# Nanobody variants against a Cyanophyceae class A beta-lactamase domain

The target is a class A beta-lactamase catalytic domain-containing protein from Cyanophyceae.

Target sequence: MRGNDPKNPIRNKIITEQAARLMYEIITGQAISPESSQEMRYYLNRINMMQDGSWKNIDPDQGQGHFNPIKGFFGEYFANSDPKNIKEFASKAGWTSDSRSEVAYINDGQVAYILAVFTQDATYAQNWQIFPKISELVYQKMQQIHLKYNTP

Starting nanobody, numbered sequentially along the chain: QVQLQESGGGLVQAGGSLRLSCAASGTTVSTNINGWYRQAPGKEREFVAAISNNGITAYADSVKGRFTISRDNAKNTVYLQMNSLKPEDTAVYYCAVIENDGYTYKNKFYWGQGTQVTVSS

Computed backbone of the complex, before any changes:
Amino acid sequence: MRGNDPKNPIRNKIITEQAARLMYEIITGQAISPESSQEMRYYLNRINMMQDGSWKNIDPDQGQGHFNPIKGFFGEYFANSDPKNIKEFASKAGWTSDSRSEVAYINDGQVAYILAVFTQDATYAQNWQIFPKISELVYQKMQQIHLKYNTP
Amino acid sequence: QVQLQESGGGLVQAGGSLRLSCAASGTTVSTNINGWYRQAPGKEREFVAAISNNGITAYADSVKGRFTISRDNAKNTVYLQMNSLKPEDTAVYYCAVIENDGYTYKNKFYWGQGTQVTVSS
């Protein structure tokens, strides 16, 4: 029987919209409680490994104990471009032979957004460049919208 | 205290080019959004171009392909290269530095005094 574990209510049956909504609730302090949300936000934060380069030391080919939440996912774009300009990057990612999924909160001090992508396709699961490329395109578009429509 | 000084405006024939400069003090251009806006007589101030702290650029549709925003971080200066100028580009051009207040997520605009660009036919 699953008790009142505030970090667990959604882990097994999330679709893209529900994953994005849960991340929103975590970031805004509404997931179960403000304290639980802050704790979840802390454990999802990937900014330190992105900025200090330690993500490169994780070998994705070594199996379960070596899961890399950056390589082949949204964070890799930021890690390889200018990670010091990112203020917060919180994410939960996963992959199998025929699925690849991630939900992330990205804040660079100018824009903040949630990106959720869920794929069930062996081609996307096996192509390590698709999620970093999606991350790049979305970030560039979000920045361009902000630049163009940010008026006094 | 943020101060912005535009230069490089003037009179130019249609089809010509100008380069506007915006020297900043009291703030750092590389850590902020930098923008160019313009206001023609009787019109509202409108967006022209901006560059983010990451170097991502955006342009108004009316200037895409003709105008290029850039910056020189060592000189703390933002530029607007304006090519293929049209009479419709005639306006006072304002440089802006846009700072985010980390408490409110509202952007604060700092403006220069403007430089006149006049494009004759």
């Amino acid at each position: 029987m699953r008790g009142n574990d505030p970090k667990n209510p959604i882990r097994n049956k999330i679709i893209t919209e529900q994953a994005a909504r849960l991340m929103y609730e975590i970031i805004t302090g509404q997931a179960i409680s403000p304290e639980s949300s802050q704790e979840m936000r802390y454990y999802l934060n990937r900014i330190n490994m992105m900025q200090d380069g330690s993500w490169k030391n994780i070998d994705p080919d070594q199996g379960q104990g070596h899961f890399n939440p950056i390589k082949g996912f949204f964070g890799e774009y930021f890690a390889n471009s200018d990670p010091k300009n990112i203020k917060e990057f919180a994410s939960k990612a996963g992959w199998t032979s025929d699925s690849r999924s991630e939900v992330a909160y990205i804040n660079d001090g100018q824009v903040a957004y949630i990106l959720a992508v869920f794929t069930q396709d062996a081609t996307y699961a096996q192509n390590w460049q698709i999620f970093p490329k999606i991350s790049e395109l979305v970030y560039q578009k979000m920045q361009q919208i902000h630049l163009k429509y940010n008026t006094p | 205290q943020v101060q912005l000084q535009e230069s490089g405006g003037g009179l130019v024939q249609a089809g010509g080019s100008l380069r506007l400069s915006c020297a900043a003090s009291g703030t750092t251009v590389s850590t902020n959004i930098n923008g160019w806006y313009r206001q023609a007589p009787g019109k509202e101030r409108e967006f022209v171009a901006a560059i983010s702290n990451n170097g991502i650029t955006a342009y108004a549709d009316s200037v895409k392909g003709r105008f290029t925003i850039s910056r020189d971080n060592a000189k703390n200066t933002v530029y607007l290269q304006m090519n293929s100028l049209k009479p419709e580009d005639t306006a006072v051009y304002y440089c802006a530095v846009i700072e985010n207040d980390g408490y409110t997520y509202k952007n604060k605009f700092y403006w220069g005094q403007g430089t006149q660009v006049t494009v004759s036919s």

All structures and binding effects described here come from computation, and none has been measured.

## 1. Ser52Gly and Tyr105Arg

Ser52Gly with Tyr105Arg is predicted to render the binder about as potent as the parent sequence, here the starting nanobody, which is retained. In CDR2, Ser52 rests against target Leu147, which glycine only grazes. In CDR3, Arg105 loses the tyrosine's hydrogen bond to target Asn107, and binder Asn54 also lets go of target Asn85. These contacts do not explain why the losses cost so little.

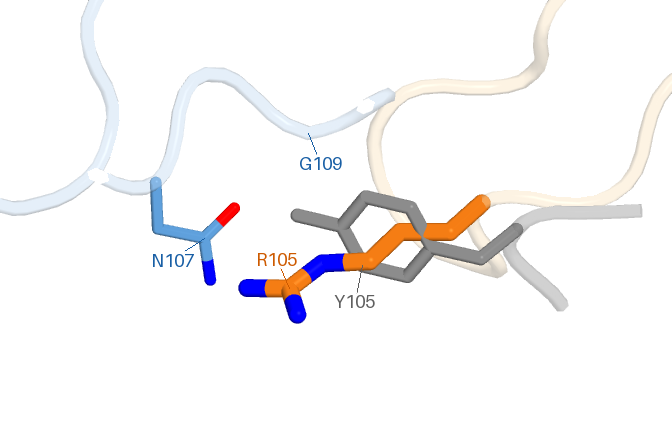
Tyr105Arg near target Asn107 and Gly109, with the old binder laid onto the new pose, the old side chain gray, the new one orange and target residues blue. Here and below, any dashes link polar atoms that lie close in one sampled model; the discussion ignores those that don't recur across predictions.

## 2. Ala50Ile and Ile56Trp

Assessed together, Ala50Ile and Ile56Trp underperform the parent sequence in the prediction and are dropped. Both sites in CDR2 face a target helix, Ala50 meeting its Leu147 and Ile56 its Tyr139, Gln140 and Gln143. The variant cannot be placed reliably, so crowding by the larger side chains is only an inference.

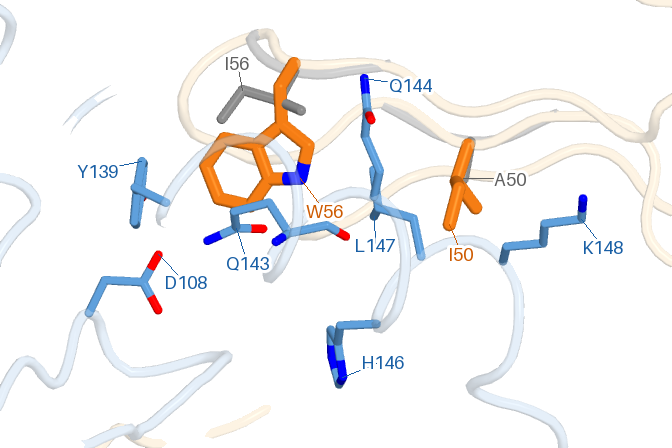
Ile56Trp and Ala50Ile, laid onto the earlier design's pose, near target Tyr139, Gln143 and Leu147.

## 3. Ser52Asn and Phe109Tyr

Under Ser52Asn and Phe109Tyr, predicted affinity holds roughly steady, and the parent sequence stays. Asn52 keeps the contact with target Leu147 and adds hydrogen bonds to target Gln110 and Gln143. In CDR3, Phe109 lies along the target's tail of Asn150, Thr151 and Pro152; tyrosine remains there and hydrogen-bonds to the Asn150 backbone. The new bonds bring no clear gain, perhaps because they merely replace bonds to water.

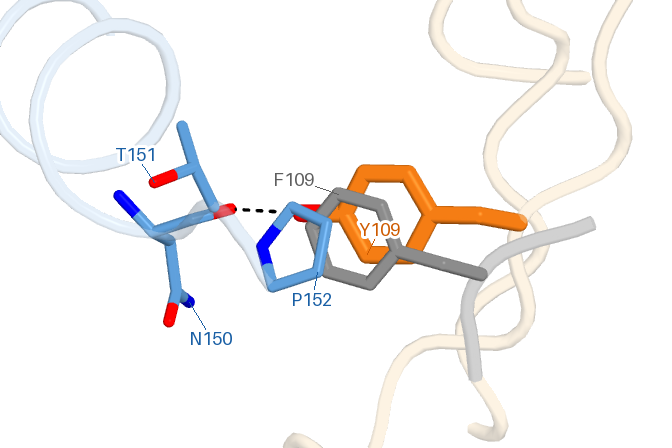
Phe109Tyr beside target Asn150, Thr151 and Pro152.

## 4. Asn53Asp, Ile56Leu and Tyr59Phe

The variant with Asn53Asp, Ile56Leu and Tyr59Phe, all in CDR2, is modelled as a worse binder than the parent sequence and is set aside. It gains a negative charge near target Asn85 and Gln110, changes the branching at position 56 against the helix, and loses a hydroxyl from a residue that skims target Lys148. No dependable pose emerges to separate these effects.

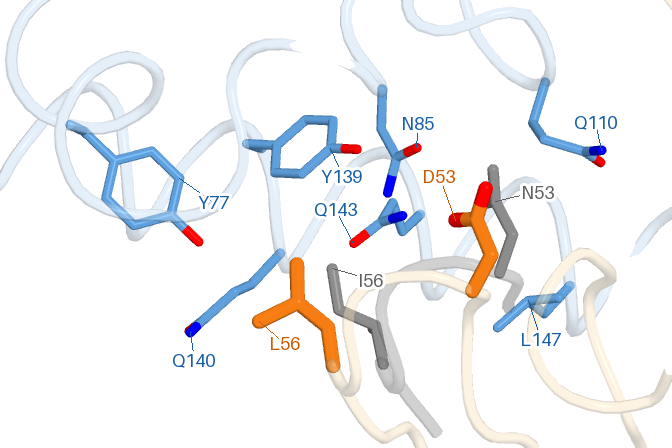
Ile56Leu and Asn53Asp near target Asn85, Gln110, Tyr139 and Gln143.

## 5. Ile33Val and Phe109Met

Our model estimates that Ile33Val with Phe109Met diminishes binding, so neither is kept. Ile33 in CDR1 touches target Gln110 and Leu147, and valine has less reach. Methionine replaces the flat ring against the target's tail with a flexible chain. Poorer packing is plausible, although the pose is uncertain.

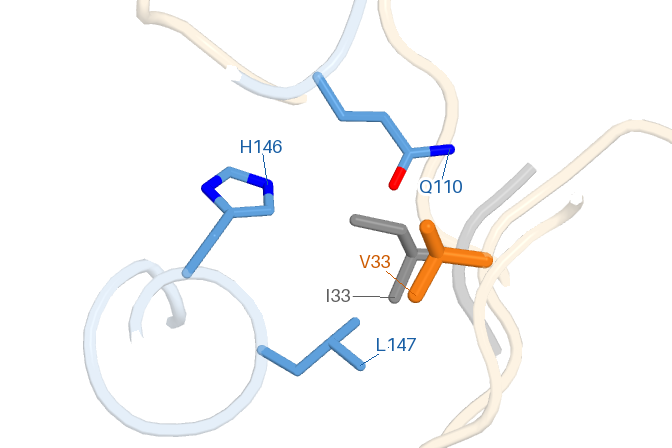
Ile33Val near target Gln110, His146 and Leu147.

## 6. Thr57Ile, Asn100Gly and Phe109Leu

Thr57Ile, Asn100Gly and Phe109Leu probably leave the binder holding the target less tightly, and are discarded. Thr57 in CDR2 only brushes the target helix, as Asn100 in CDR3 does target Gly109 and Gln110. Losing the ring at position 109 again coincides with an unreliable pose, which suggests that the tail prefers an aromatic partner, though the other mutations may contribute.

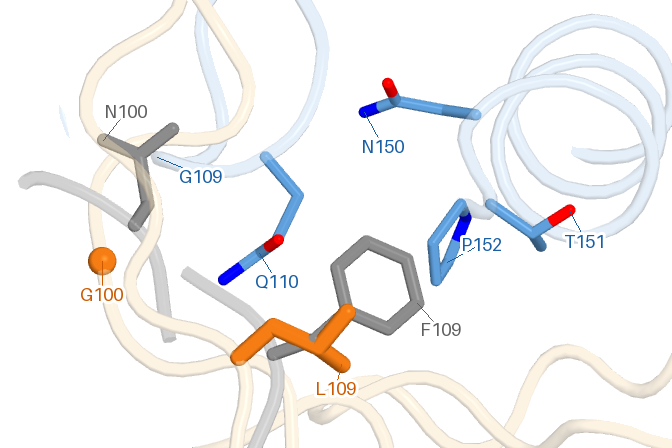
Phe109Leu and Asn100Gly near target Gly109, Gln110 and Asn150 to Pro152.

## 7. Ser52Asn and Asn54Leu

Ser52Asn with Asn54Leu is predicted to render the binder more potent, and this becomes the parent sequence. Asn52 hydrogen-bonds to target Gln143 while staying against Leu147. Leu54 trades hydrogen bonds to target Asn85 and Tyr139 for nonpolar contact with Tyr139, which binder Ile56 no longer meets. Binder Tyr37 gains a hydrogen bond to the target's Asn150 backbone, and binder Tyr105 settles against target Gly109. Asn52 brought no clear gain in variant 3, so the benefit may depend on the pairing.

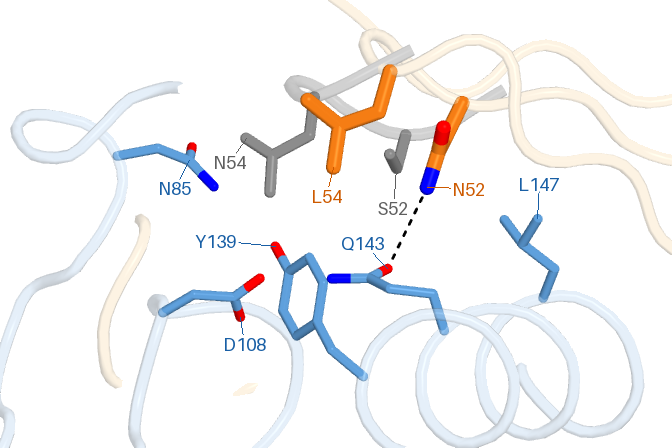
Asn54Leu and Ser52Asn near target Asn85, Tyr139, Gln143 and Leu147.

## 8. Ala50Gly, Ile56Thr and Phe109Tyr

Assessed together, Ala50Gly, Ile56Thr and Phe109Tyr fall far short of the parent sequence in the prediction and are dropped. The complex is unresolved. Tyr109 was tolerated in variant 3, so suspicion falls on removing the methyl that meets target Leu147 or making position 56 more polar beside target Gln143.

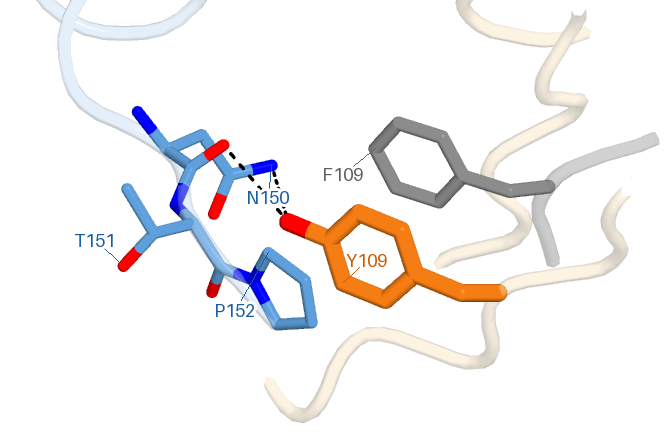
Phe109Tyr with target Asn150, Thr151 and Pro152.

## 9. Ala58Tyr, Tyr103Val and Phe109Tyr

Under Ala58Tyr, Tyr103Val and Phe109Tyr, predicted affinity drops sharply, and the parent sequence stays. Ala58 in CDR2 sits against target Gln144 and Leu147, where a tyrosine may not fit. Tyr103 in CDR3 has no lasting target contact but could shape its loop. Without a trustworthy pose, both explanations remain tentative.

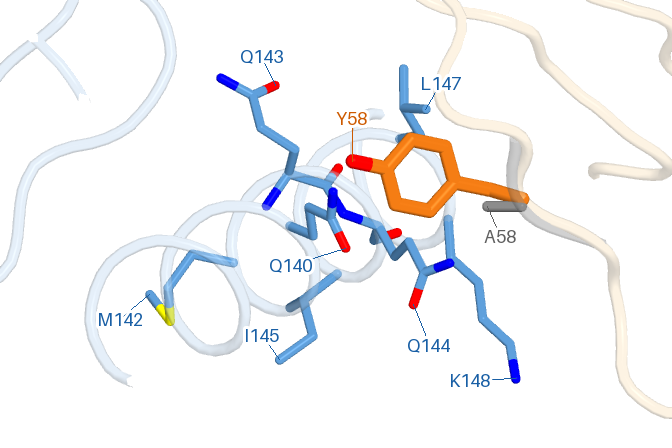
Ala58Tyr, laid onto the earlier design's pose, near target Gln144, Leu147 and Lys148.

## 10. Ile56Val, Gly102Thr and Tyr103Met

The variant with Ile56Val, Gly102Thr and Tyr103Met is modelled as a worse binder and is set aside. Val56 meets target Tyr139 and Gln140 as well as Gln143. Thr102 grazes target Lys87 instead of Gly109, and Met103 makes no regular contact. Hydrogen bonds vanish between binder Tyr37 and target Asn150, and between binder Tyr105 and target Asn107, possibly because replacing the flexible glycine shifts CDR3.

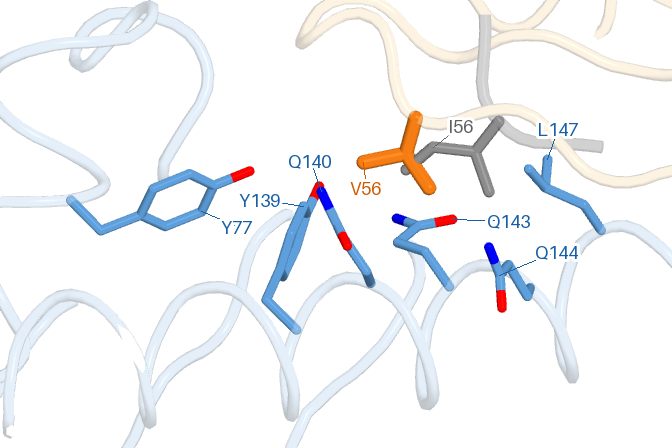
Ile56Val near target Tyr139, Gln140 and Gln143.

## 11. Ala58Gly and Asn107Asp

Our model estimates that Ala58Gly with Asn107Asp greatly diminishes binding, so neither is kept. Glycine removes the methyl facing target Gln144 and Leu147. Aspartate puts a charge where the binder's Asn107, in CDR3, hydrogen-bonds to target Asn150. The pose is uncertain, and either mutation could be responsible.

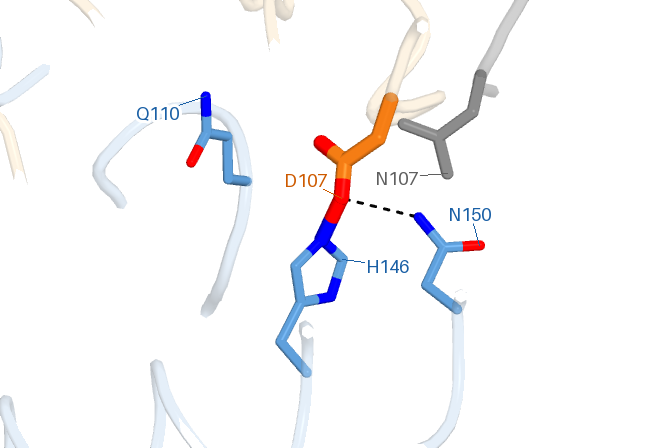
Binder Asn107Asp near target Gln110, His146 and Asn150.

## 12. Ile56Val, Asn107Glu and Phe109Trp

Ile56Val, Asn107Glu and Phe109Trp probably leave the binder holding the target more tightly, and all enter the parent sequence. Val56 touches target Gln144 as well as Gln143. The longer Glu107 keeps the hydrogen bond to target Asn150 and adds one to His146, while Trp109 covers the same tail residues with a broader ring. Binder Asn100 gains a hydrogen bond to the target's Gly109 backbone. The Tyr37 and Tyr105 bonds vanish as in variant 10, so neither seems essential.

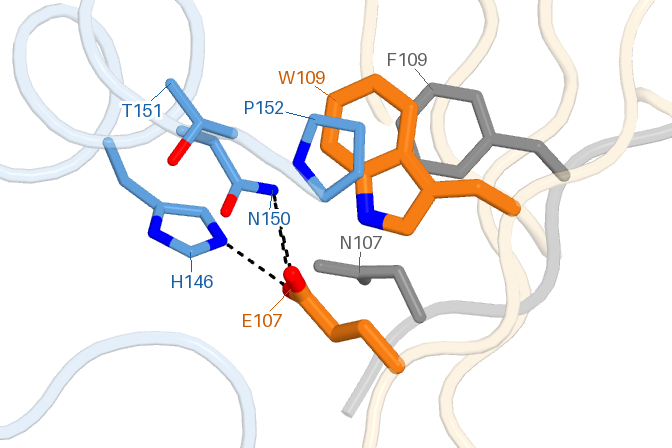
Phe109Trp and Asn107Glu beside target His146, Asn150, Thr151 and Pro152.

## 13. Asn100Thr and Tyr105Leu

Asn100Thr with Tyr105Leu is predicted to render the binder more potent, and both are carried forward. Thr100 exchanges the bond to target Gly109 for contact with Gln110. Where Tyr105 met target Gly109, leucine also reaches Gln110 and Ala112. Closer packing on this loop and strand appears to outweigh the lost hydrogen bonds, including one from the binder's Thr57 backbone to target Gln144.

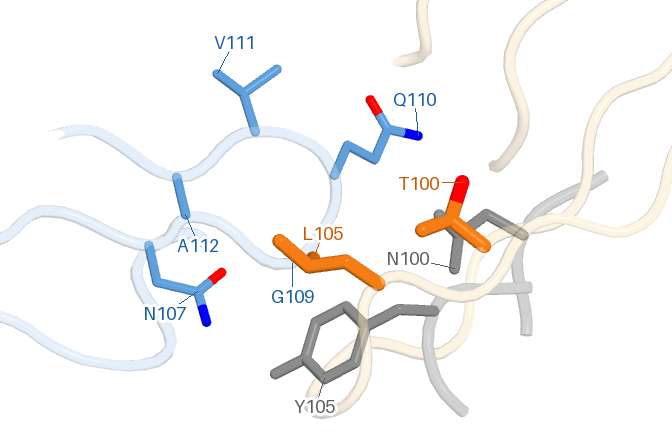
Tyr105Leu and Asn100Thr near target Gly109, Gln110 and Ala112.

## 14. Asn32Arg and Thr57Asn

Assessed together, Asn32Arg and Thr57Asn fall far below the parent sequence in the prediction and are dropped. Before and after, position 32 in CDR1 only skims target Gln110, and position 57 only skims target Gln144 and Leu147. The contacts leave this large loss unexplained.

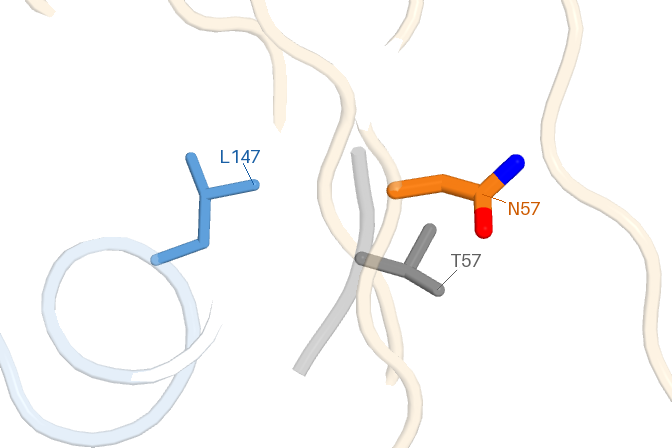
Thr57Asn near target Leu147.

## 15. Asn32Phe and Val56Pro

Under Asn32Phe and Val56Pro, predicted affinity falls steeply, and the parent sequence stays. No reliable complex forms in the model. Proline restricts the backbone and could distort CDR2 beside target Gln143. However, both variants that replace binder Asn32 fare poorly, so that residue may support the binder's own shape.

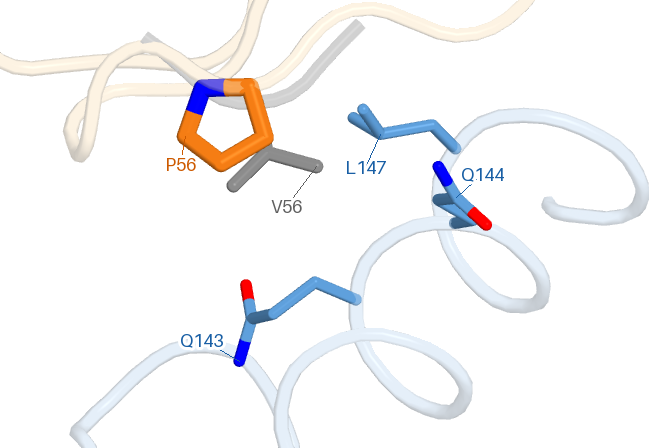
Val56Pro, laid onto the earlier design's pose, near target Gln143, Gln144 and Leu147.

## 16. Leu54Ile and Thr100Met

The variant with Leu54Ile and Thr100Met is modelled as a worse binder and is set aside. Ile54 still meets target Tyr139. Met100 spreads from target Gln110 to Gly109, while binder Leu105 loses its hold on both and on Ala112. The longer methionine may displace its neighbor.

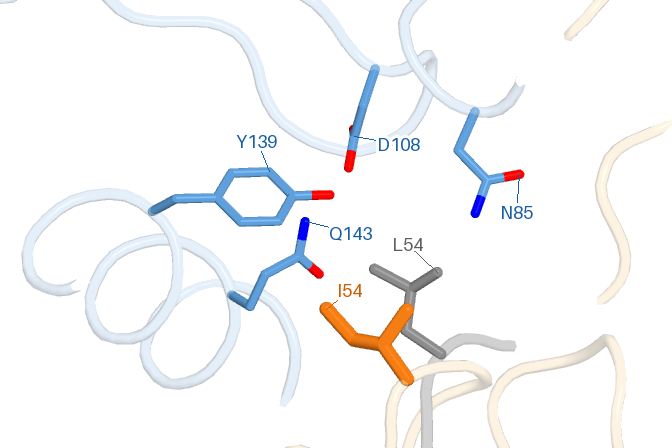
Leu54Ile near target Asn85, Asp108, Tyr139 and Gln143.

## 17. Asn53Asp and Leu54Ile

Our model estimates that Asn53Asp with Leu54Ile greatly diminishes binding, so neither is kept. Position 53 still hydrogen-bonds to target Gln110, and position 54 still meets target Tyr139, so the contacts give no explanation. Repulsion between Asp53 and target Asp108 would also fit variant 4, but Ile54 is likewise shared with a weaker variant.

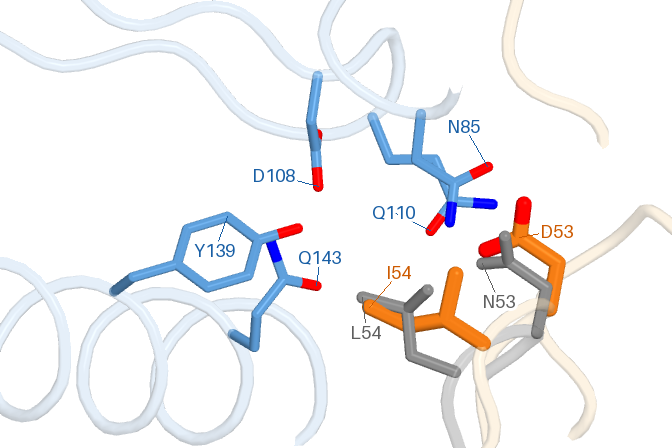
Leu54Ile and Asn53Asp near target Asp108, Gln110 and Tyr139.

## 18. Asn53Gln and Leu54Asn

Asn53Gln and Leu54Asn probably leave the binder holding the target more tightly, and both are adopted. The longer, neutral Gln53 trades its hydrogen bond to target Gln110 for packing there and bonds to the target's Asp108 backbone. The restored Asn54 replaces nonpolar contact with hydrogen bonds to target Asn85, Tyr139 and Gln143. The backbones of binder Thr31 and Gly102 gain bonds to target Gln110 and Asn107, respectively. Given variant 7, the preferred residue at position 54 seems to depend on its neighbors.

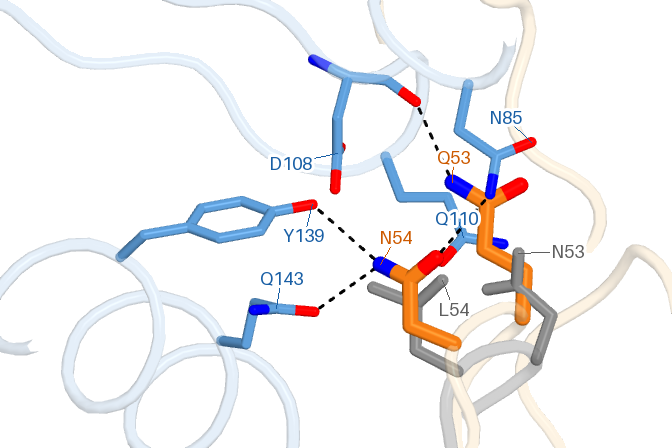
Leu54Asn and Asn53Gln near target Asn85, Asp108, Gln110, Tyr139 and Gln143.

## The final design

Variant 18 is the best overall, with a confidently modelled interface and predicted binding far better than the start. It carries Ser52Asn, Asn53Gln, Ile56Val, Asn100Thr, Tyr105Leu, Asn107Glu and Phe109Trp.

Final sequence: QVQLQESGGGLVQAGGSLRLSCAASGTTVSTNINGWYRQAPGKEREFVAAINQNGVTAYADSVKGRFTISRDNAKNTVYLQMNSLKPEDTAVYYCAVIETDGYTLKEKWYWGQGTQVTVSS

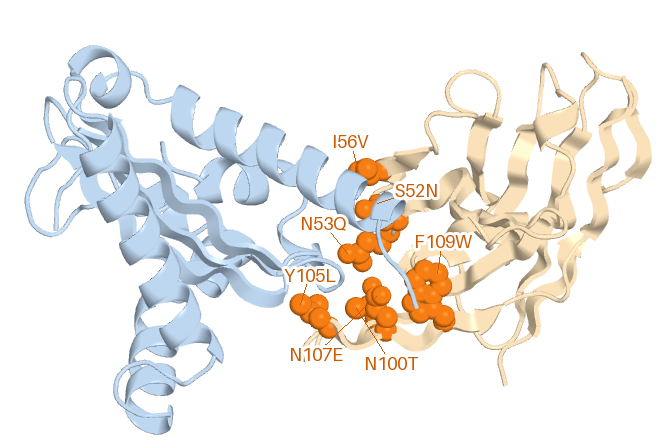
The whole final complex, with the target pale blue, the binder pale orange and side chains that differ from the start as orange spheres.

## What this target wants from a binder

Mutations always came in groups, so individual preferences are inferred. The predictions favor surrounding target Leu147 with binder Ile33, framework Phe47 and small alanines at 50 and 58, while framework Asp61 forms a salt bridge with target Lys148. They favor neutral amides at binder positions 52 to 54, bonding to target Asn85, the Asp108 backbone, Tyr139 and Gln143, and a compact valine at 56.

In CDR3, they favor Thr100 and Leu105 against the target's loop around Gln110, glycine at 102, a glutamate at 107 reaching target His146 and Asn150, and an aromatic ring at 109 along the target's tail.

On the binder, the predictions argue against enlarging or removing the side chains at 50 and 58, replacing Asn32, or losing the ring at 109. They also disfavor aspartate at 53, isoleucine at 54, methionine at 100, and tryptophan or proline at 56.